# Side-chain variants of a minibinder against an Rrf2 family regulator

The site on this Rrf2 family transcriptional regulator from Alphaproteobacteria posed a problem of mixed chemistry. Its helices presented valines, leucines and isoleucines close to charged side chains, so a binder had to cover nonpolar surface without stripping water from charges that it could not pair.

Target sequence: MVAVHALSVIARRADGGPVCSTIVAESVNTNPVVIRRLMRDLERASLVASVTGRAGGFKLSRHAGRITLADIYKAVEDESIFRMHKTDPKHKCPIGAAVIKVVAEPLRGAEQALERALAATTLDDIASQIS

Starting sequence of the 80-residue helical minibinder: SDEIVRIIRSEDDEEVIRVALRMIRETLRALEREGLTSPLAQAAYQASSKYEKAIEILVSNGFYEEAANIGRRHLKLYLM

Structure prediction before any mutation:
């Protein structure tokens, strides 16, 4: 929940001005290094924009009501949970490959249902509940 | 916490599996106590339950790297 918490802190800034990473790290109560890395991922995904200068920091790239939890999830993952699973060469045994496939199908279905629920929830929905 | 980031990046598959299963089971218990009142809570419960079963099946069949990778995917939900 670190990413959602960090974005909520930024979204709750009353004047819409930037929030520096130190303030975000203090509010989330987490290592500033983790927060800086997170902000790079969120900026790469166009969810935040950096503002330079003494009063700089990060602001949302769009209104919190147009940022979904699915957008946030995709921004923080290194690899999509929805990617095709390839058979690893070390699993050439037909029984081993079948076990992996049998596990993968129900997991993908549950992950798709979770993605749909995340897409239906906005940052604004979450940030307004914290007020 | 910082521990979740460290575990996701750990090369120790057994450690990843152990932590992932612990977190999954804590999440399932918490969702059961709070009830499944929202579509998001219901989807989180279903996904966590499927992650638990997938990891257990893979471990039982000796597929530790695959179980750890599934565990890492679930742990990324906590970073969100």
């Amino acid at each position: 929940m670190v990413a959602v918490h960090a974005l909520s802190v930024i979204a709750r800034r009353a004047d819409g001005g930037p929030v520096c990473s130190t303030i975000v790290a203090e509010s989330v109560n987490t290592n500033p290094v983790v927060i800086r890395r997170l902000m790079r991922d969120l900026e790469r995904a166009s969810l935040v924009a950096s503002v330079t200068g003494r009063a700089g920091g990060f602001k949302l790239s769009r209104h919190a009501g147009r940022i979904t939890l699915a957008d946030i999830y995709k921004a923080v993952e290194d690899e999509s949970i929805f990617r095709m699973h390839k058979t690893d060469p070390k699993h050439k045994c037909p029984i081993g490959a079948a076990v992996i496939k049998v596990v993968a199908e129900p997991l993908r279905g549950a992950e798709q249902a979770l993605e749909r629920a995340l897409a239906a929830t906005t940052l604004d929905d979450i940030a307004s509940q914290i007020s | 916490s910082d521990e979740i980031v460290r575990i996701i990046r750990s090369e120790d598959d057994e450690e990843v599996i152990r932590v992932a299963l612990r977190m999954i089971r804590e999440t399932l218990r918490a969702l059961e106590r709070e009830g499944l009142t929202s579509p998001l809570a219901q989807a989180a419960y279903q996904a966590s339950s499927k992650y638990e079963k997938a990891i257990e099946i893979l471990v039982s069949n000796g597929f530790y790297e695959e179980a750890a990778n599934i565990g890492r995917r679930h742990l990324k939900l906590y970073l969100m």

All structures here were computed models, and the binding outcomes were predicted from them rather than measured.

1. The first candidate carried p.Asn61Tyr in binder helix 3, where the asparagine lay against target Val99. The mutation was predicted to boost binding over the starting design, and the candidate became the running best. Tyr61 kept the same partner, and its ring probably covered the nonpolar valine better than a small polar amide had.

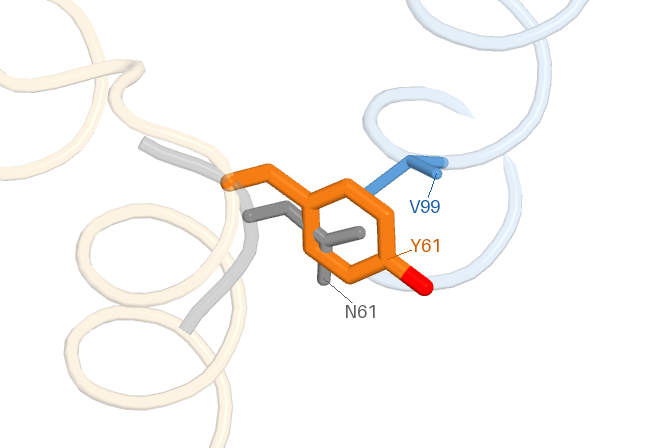
Close-up of p.Asn61Tyr beside target Val99, with the old side chain gray, the new one orange and the target blue. Only one of the repeated predictions is pictured each time, with dashes for its possible hydrogen bonds; the text goes by what most predictions agree on, which may be fewer bonds.

2. In helix 1, p.Arg9Glu replaced an arginine that sat near another positive charge, target Arg37. The result was a predicted gain, and it was carried forward. Glu9 formed a salt bridge with Arg37, so the likely reason was that a repulsion had become an attraction.

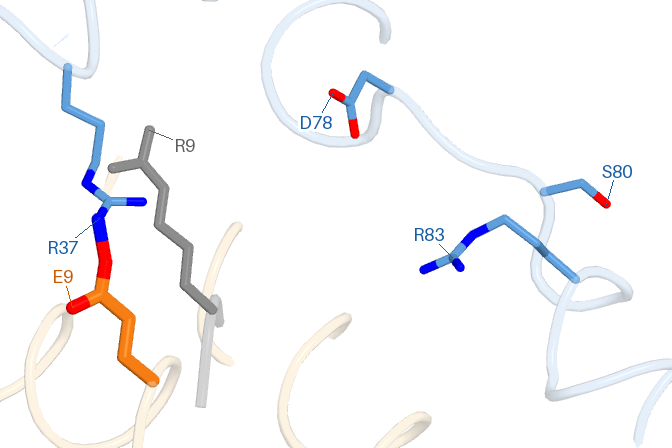
The p.Arg9Glu site with target Arg37, Asp78, Ser80 and Arg83.

3. The mutation p.Lys76Arg altered a helix 4 lysine that only grazed target Val76, Glu77 and Asp78. It was predicted to be neutral, and the running best stood. The arginine reached Asp78 and made a salt bridge, but that added contact brought no evident benefit in this background.

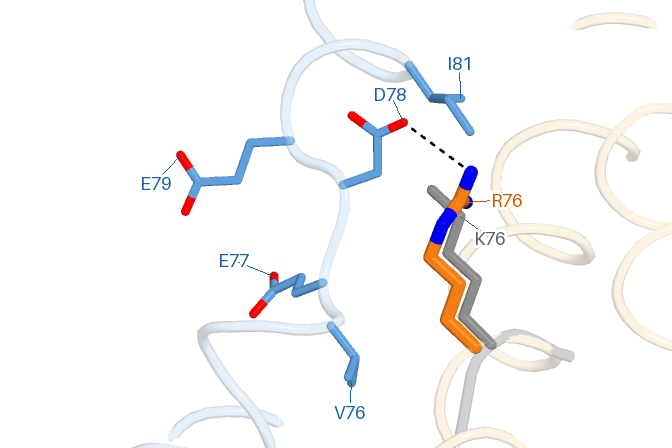
The p.Lys76Arg site with target Val76, Glu77 and Asp78.

4. This candidate combined p.Ala54Leu, p.Phe63Ser and p.Glu65Tyr. Binder Ala54 had touched target Val103, the loop residue Phe63 had covered target Lys90, Gly96 and Val99, and Glu65 had sat near the like charge of target Asp88. The combination underperformed badly in silico and was dropped. Leu54 still met Val103, Ser63 hydrogen-bonded to the Gly96 backbone, and Tyr65 bonded to Asp88, but binder Ile57 and Leu58 lost Val103. Removal of the ring or crowding by the leucine may have outweighed the new hydrogen bonds.

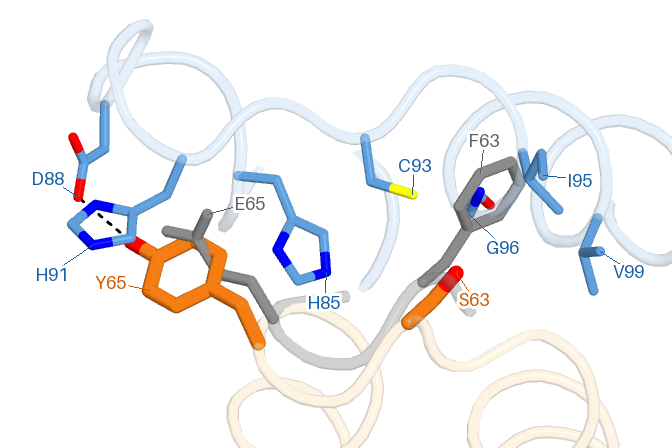
The p.Phe63Ser and p.Glu65Tyr sites with target Asp88, His91, Gly96 and Val99.

5. Next came p.Ala54Thr, p.Asn69Asp and p.Lys76Arg together. The alanine rested on target Val103, the helix 4 asparagine brushed target Met84, and the lysine skirted target Val76 through Asp78. The set was predicted to be beneficial and became the running best. Thr54 stayed on Val103, Asp69 lay at the edge of target Arg83, and Arg76 leaned on Glu77, also near Arg83. The aspartate may have eased that meeting of positive charges, although this candidate alone could not assign credit.

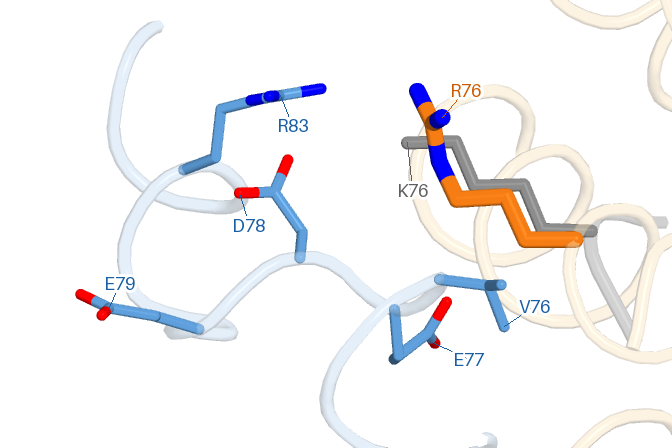
The p.Lys76Arg site with target Glu77, Asp78 and Arg83.

6. In the loop between helices 3 and 4, p.Phe63Asp replaced the ring lying over target Gly96 and Val99. A large predicted loss followed, and the mutation was discarded. The complex could not be modelled reliably, leaving no contacts to interpret. A carboxylate would plausibly be costly to bury on that nonpolar patch, and the serine in candidate 4 had also lacked a hydrophobic surface.

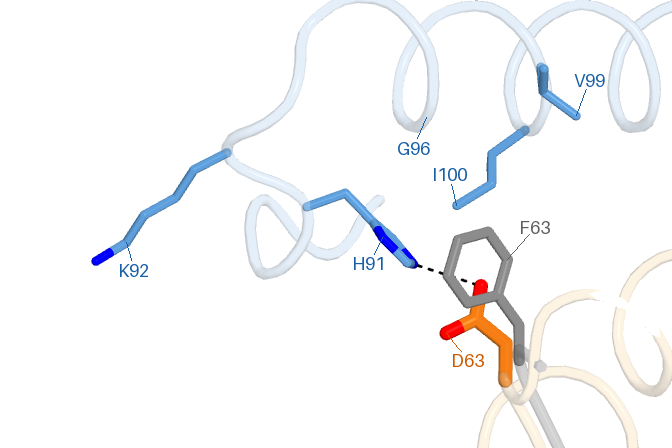
The p.Phe63Asp site with target Gly96, Val99 and Ile100.

7. Here p.Lys50Leu accompanied the reversions p.Thr54Ala and p.Asp69Asn. The helix 3 lysine had stretched across target Pro106, Leu107 and Ala110, while the threonine met target Val103 and the aspartate just reached target Arg83. Together they were predicted to diminish binding sharply, so the running best was retained. Leu50 touched only Pro106, Ala54 kept Val103, and Asn69 grazed target His85. A branched leucine perhaps lacked the reach of lysine's long aliphatic stem, but the lost charge at position 69 could also have mattered.

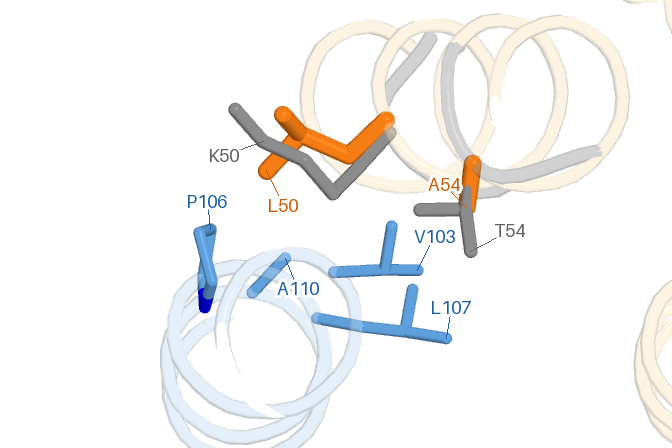
The p.Lys50Leu and p.Thr54Ala sites with target Val103, Pro106, Leu107 and Ala110.

8. Near the end of helix 4, p.Tyr78Phe removed the hydroxyl from a residue in glancing contact with target Met1 and Val2. It was predicted to be tolerated, with no gain, and was not kept. The phenylalanine was just as peripheral, suggesting that the hydroxyl had contributed little.

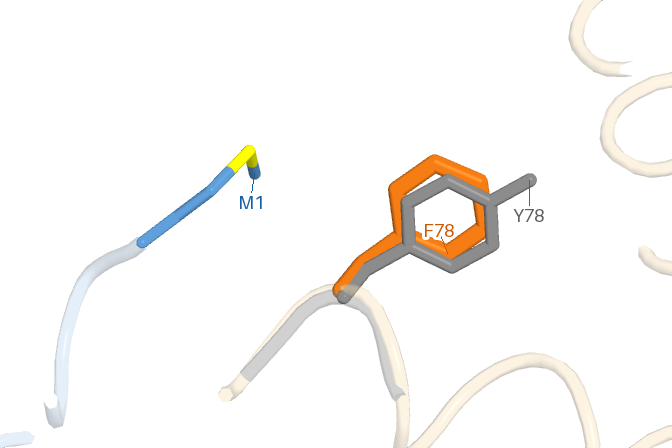
The p.Tyr78Phe site with target Met1.

9. The reversion p.Thr54Ala was then made alone, at the helix 3 position facing target Val103. Predicted binding was essentially unchanged, and the running best kept its threonine. Alanine maintained the contact, so either small side chain appeared sufficient.

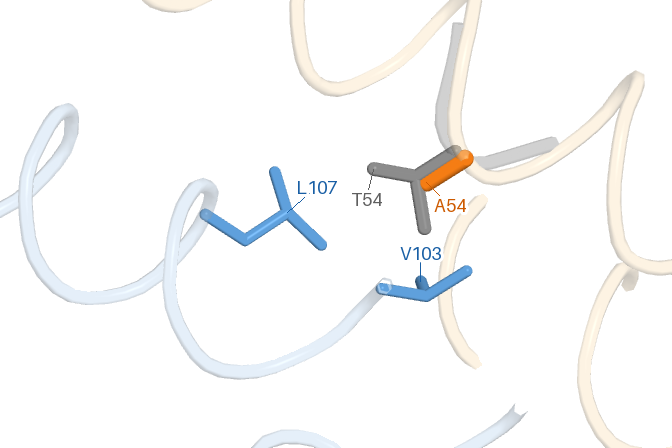
The p.Thr54Ala site with target Val103 and Leu107.

10. Likewise made alone, p.Asp69Asn removed the negative charge on the fringe of target Arg83. It was predicted to be deleterious and was set aside. Asn69 barely reached target Ser80, and binder Arg73 lost its hydrogen bond to that residue's backbone. The aspartate may have helped to organize the nearby arginines. Neither single reversion matched the large loss of candidate 7, which indirectly implicated p.Lys50Leu.

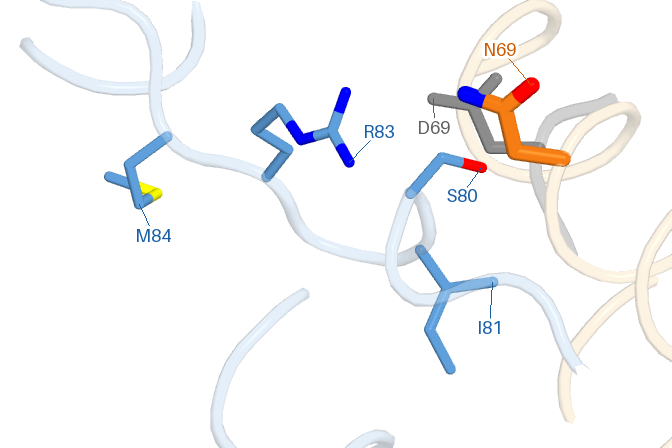
The p.Asp69Asn site with target Ser80, Ile81, Arg83 and Met84.

11. This candidate joined p.Ala44Leu and p.Tyr51Lys, both in helix 3, with p.Thr54Ala and p.Asp69Asn. Ala44 had scarcely reached target Leu114, while Tyr51 lay against target Leu107 and Glu111 and hydrogen-bonded to the latter. Thr54 and Asp69 still faced target Val103 and Arg83, respectively. The candidate outperformed the running best in silico and replaced it. Leu44 settled against Leu114, Lys51 formed a salt bridge with Glu111, Ala54 held Val103, and Asn69 brushed target Ile81. Since neither reversion had helped alone, the gain probably came from fuller nonpolar contact, the new charge pair, or both.

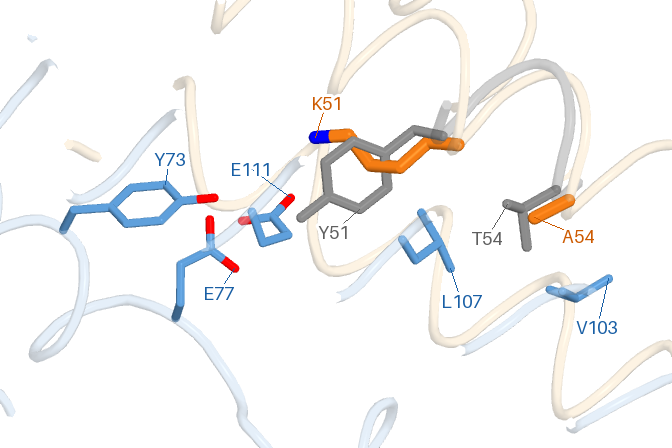
The p.Tyr51Lys and p.Thr54Ala sites with target Val103, Leu107 and Glu111.

12. At the binder's C-terminus, p.Met80Gln changed a side chain nestled among target Val4, Leu69, Tyr73 and Leu118, on a residue whose backbone hydrogen-bonded to that of target Val2, Ala3 and Val4. It was predicted to be severely damaging and was rejected. No dependable placement of the binder emerged. Glutamine approximates methionine in length, so the likely difficulty was a polar amide in a hydrophobic pocket.

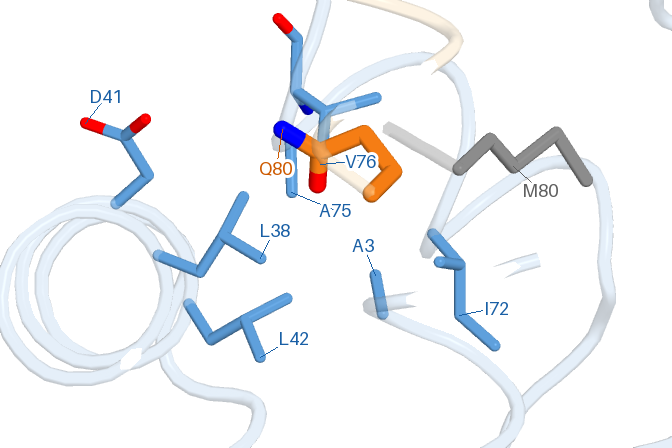
The p.Met80Gln variant laid onto the earlier design's pose, with target Ala3, Leu38, Ile72 and Val76.

13. The mutation p.Tyr78Phe returned in the new background, where the tyrosine still only skimmed target Met1 and Val2. It was again predicted to be neutral and was not adopted. Phe78 remained at the margin, consistent with a hydroxyl that had no important partner.

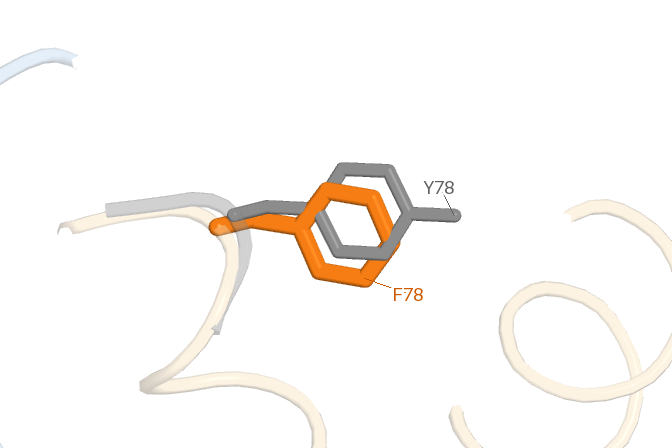
The p.Tyr78Phe site, with no target residue close enough to be drawn.

14. With p.Arg76Lys, lysine replaced an arginine that lay along target Glu77 and Asp78 and formed a salt bridge with the latter. This gave a predicted loss, so arginine stayed. Lys76 kept the bridge but fitted less closely against Asp78, and binder Leu77 lost its backbone hydrogen bond to Glu77. The broad guanidinium group may have suited this acidic edge better, though only in some backgrounds, given the tie in candidate 3.

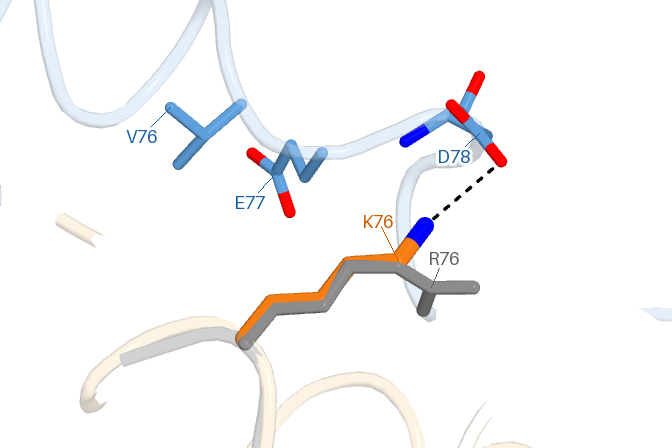
The p.Arg76Lys site with target Val76, Glu77 and Asp78.

15. The mutation p.Met80Phe put an aromatic ring where methionine contacted target Val4, Leu69, Tyr73 and Leu118. It was predicted to diminish binding greatly and was not retained. The modelled arrangement was too uncertain to read. Taken with the glutamine result, this suggested that the pocket required a slender, flexible shape as well as nonpolar character.

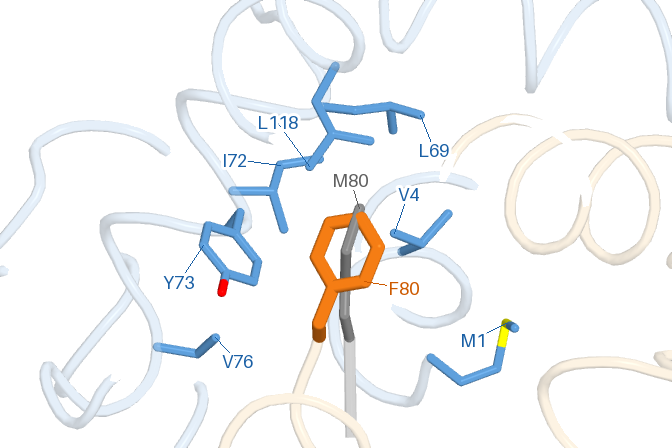
The p.Met80Phe site with target Val4, Leu69, Tyr73 and Leu118.

16. This candidate combined p.Ser1Phe, p.Leu44Phe, p.Asn69Val and p.Leu77Lys. Ser1 had lightly touched target Thr30 and Val34, Leu44 had met target Leu114, and Asn69 had grazed target Ile81. Leu77 had rested on target Tyr73, with its backbone bonded to target Glu77. The set was predicted to be strongly deleterious, leaving the running best in place. Without a trustworthy model of the complex, the cause stayed open, although a buried charge at position 77 or excess bulk at position 44 was plausible.

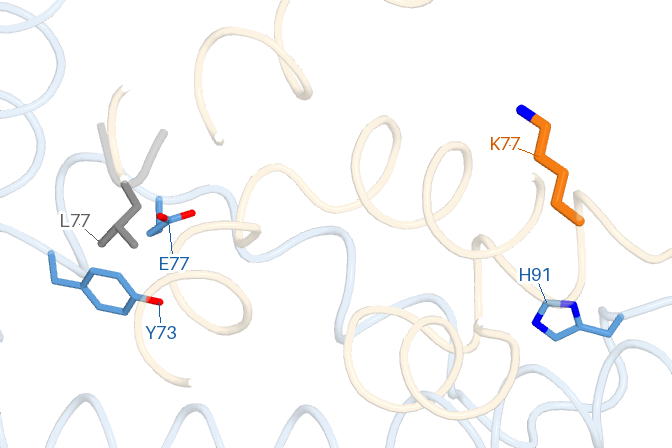
The p.Leu77Lys site in the variant laid onto the earlier design's pose, with target Tyr73, Glu77 and His91.

The best design overall was candidate 11, which far outperformed the start in silico and had a confidently predicted interface. It differed from the start by p.Arg9Glu, p.Ala44Leu, p.Tyr51Lys, p.Asn61Tyr and p.Lys76Arg.

Final sequence: SDEIVRIIESEDDEEVIRVALRMIRETLRALEREGLTSPLAQALYQASSKKEKAIEILVSYGFYEEAANIGRRHLRLYLM

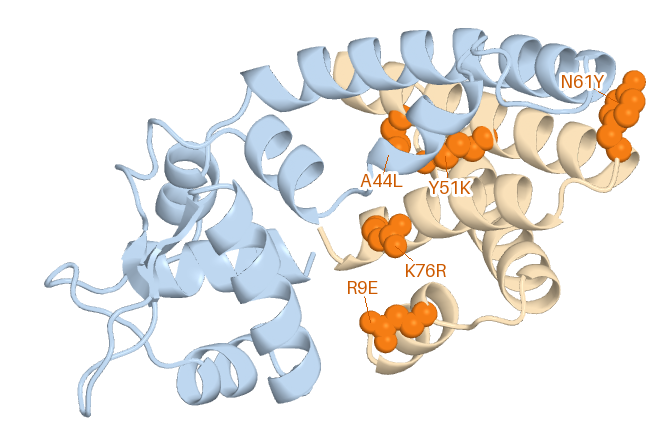
The whole final complex, with the target pale blue, the binder pale orange and the side chains that differ from the start as orange spheres.

Taken together, the predictions favored nonpolar contacts of the proper shape, bordered by complementary charges. The clearest anchors were binder Met80, in the pocket formed by target Val4, Leu69, Tyr73 and Leu118, and binder Phe63, over target Gly96 and Val99. Along helix 3, the favored design placed an aromatic residue at 61 against target Val99, a small one at 54 against Val103, a long lysine at 50 across Pro106, Leu107 and Ala110, and leucine at 44 against Leu114. In helix 4, Leu77 covered target Tyr73.

Among the charges, the models preferred binder Glu9 opposite target Arg37 and, in the final background, Arg76 beside target Asp78. Binder Lys51 paired with target Glu111, although its contribution was never separated from that of Leu44. Binder Asp69 helped in one background but was absent from the best design, and the hydroxyl of Tyr78 was dispensable. The predictions argued against a positive charge facing target Arg37, a small polar or acidic residue at binder position 63, and either an amide or a rigid ring in place of Met80.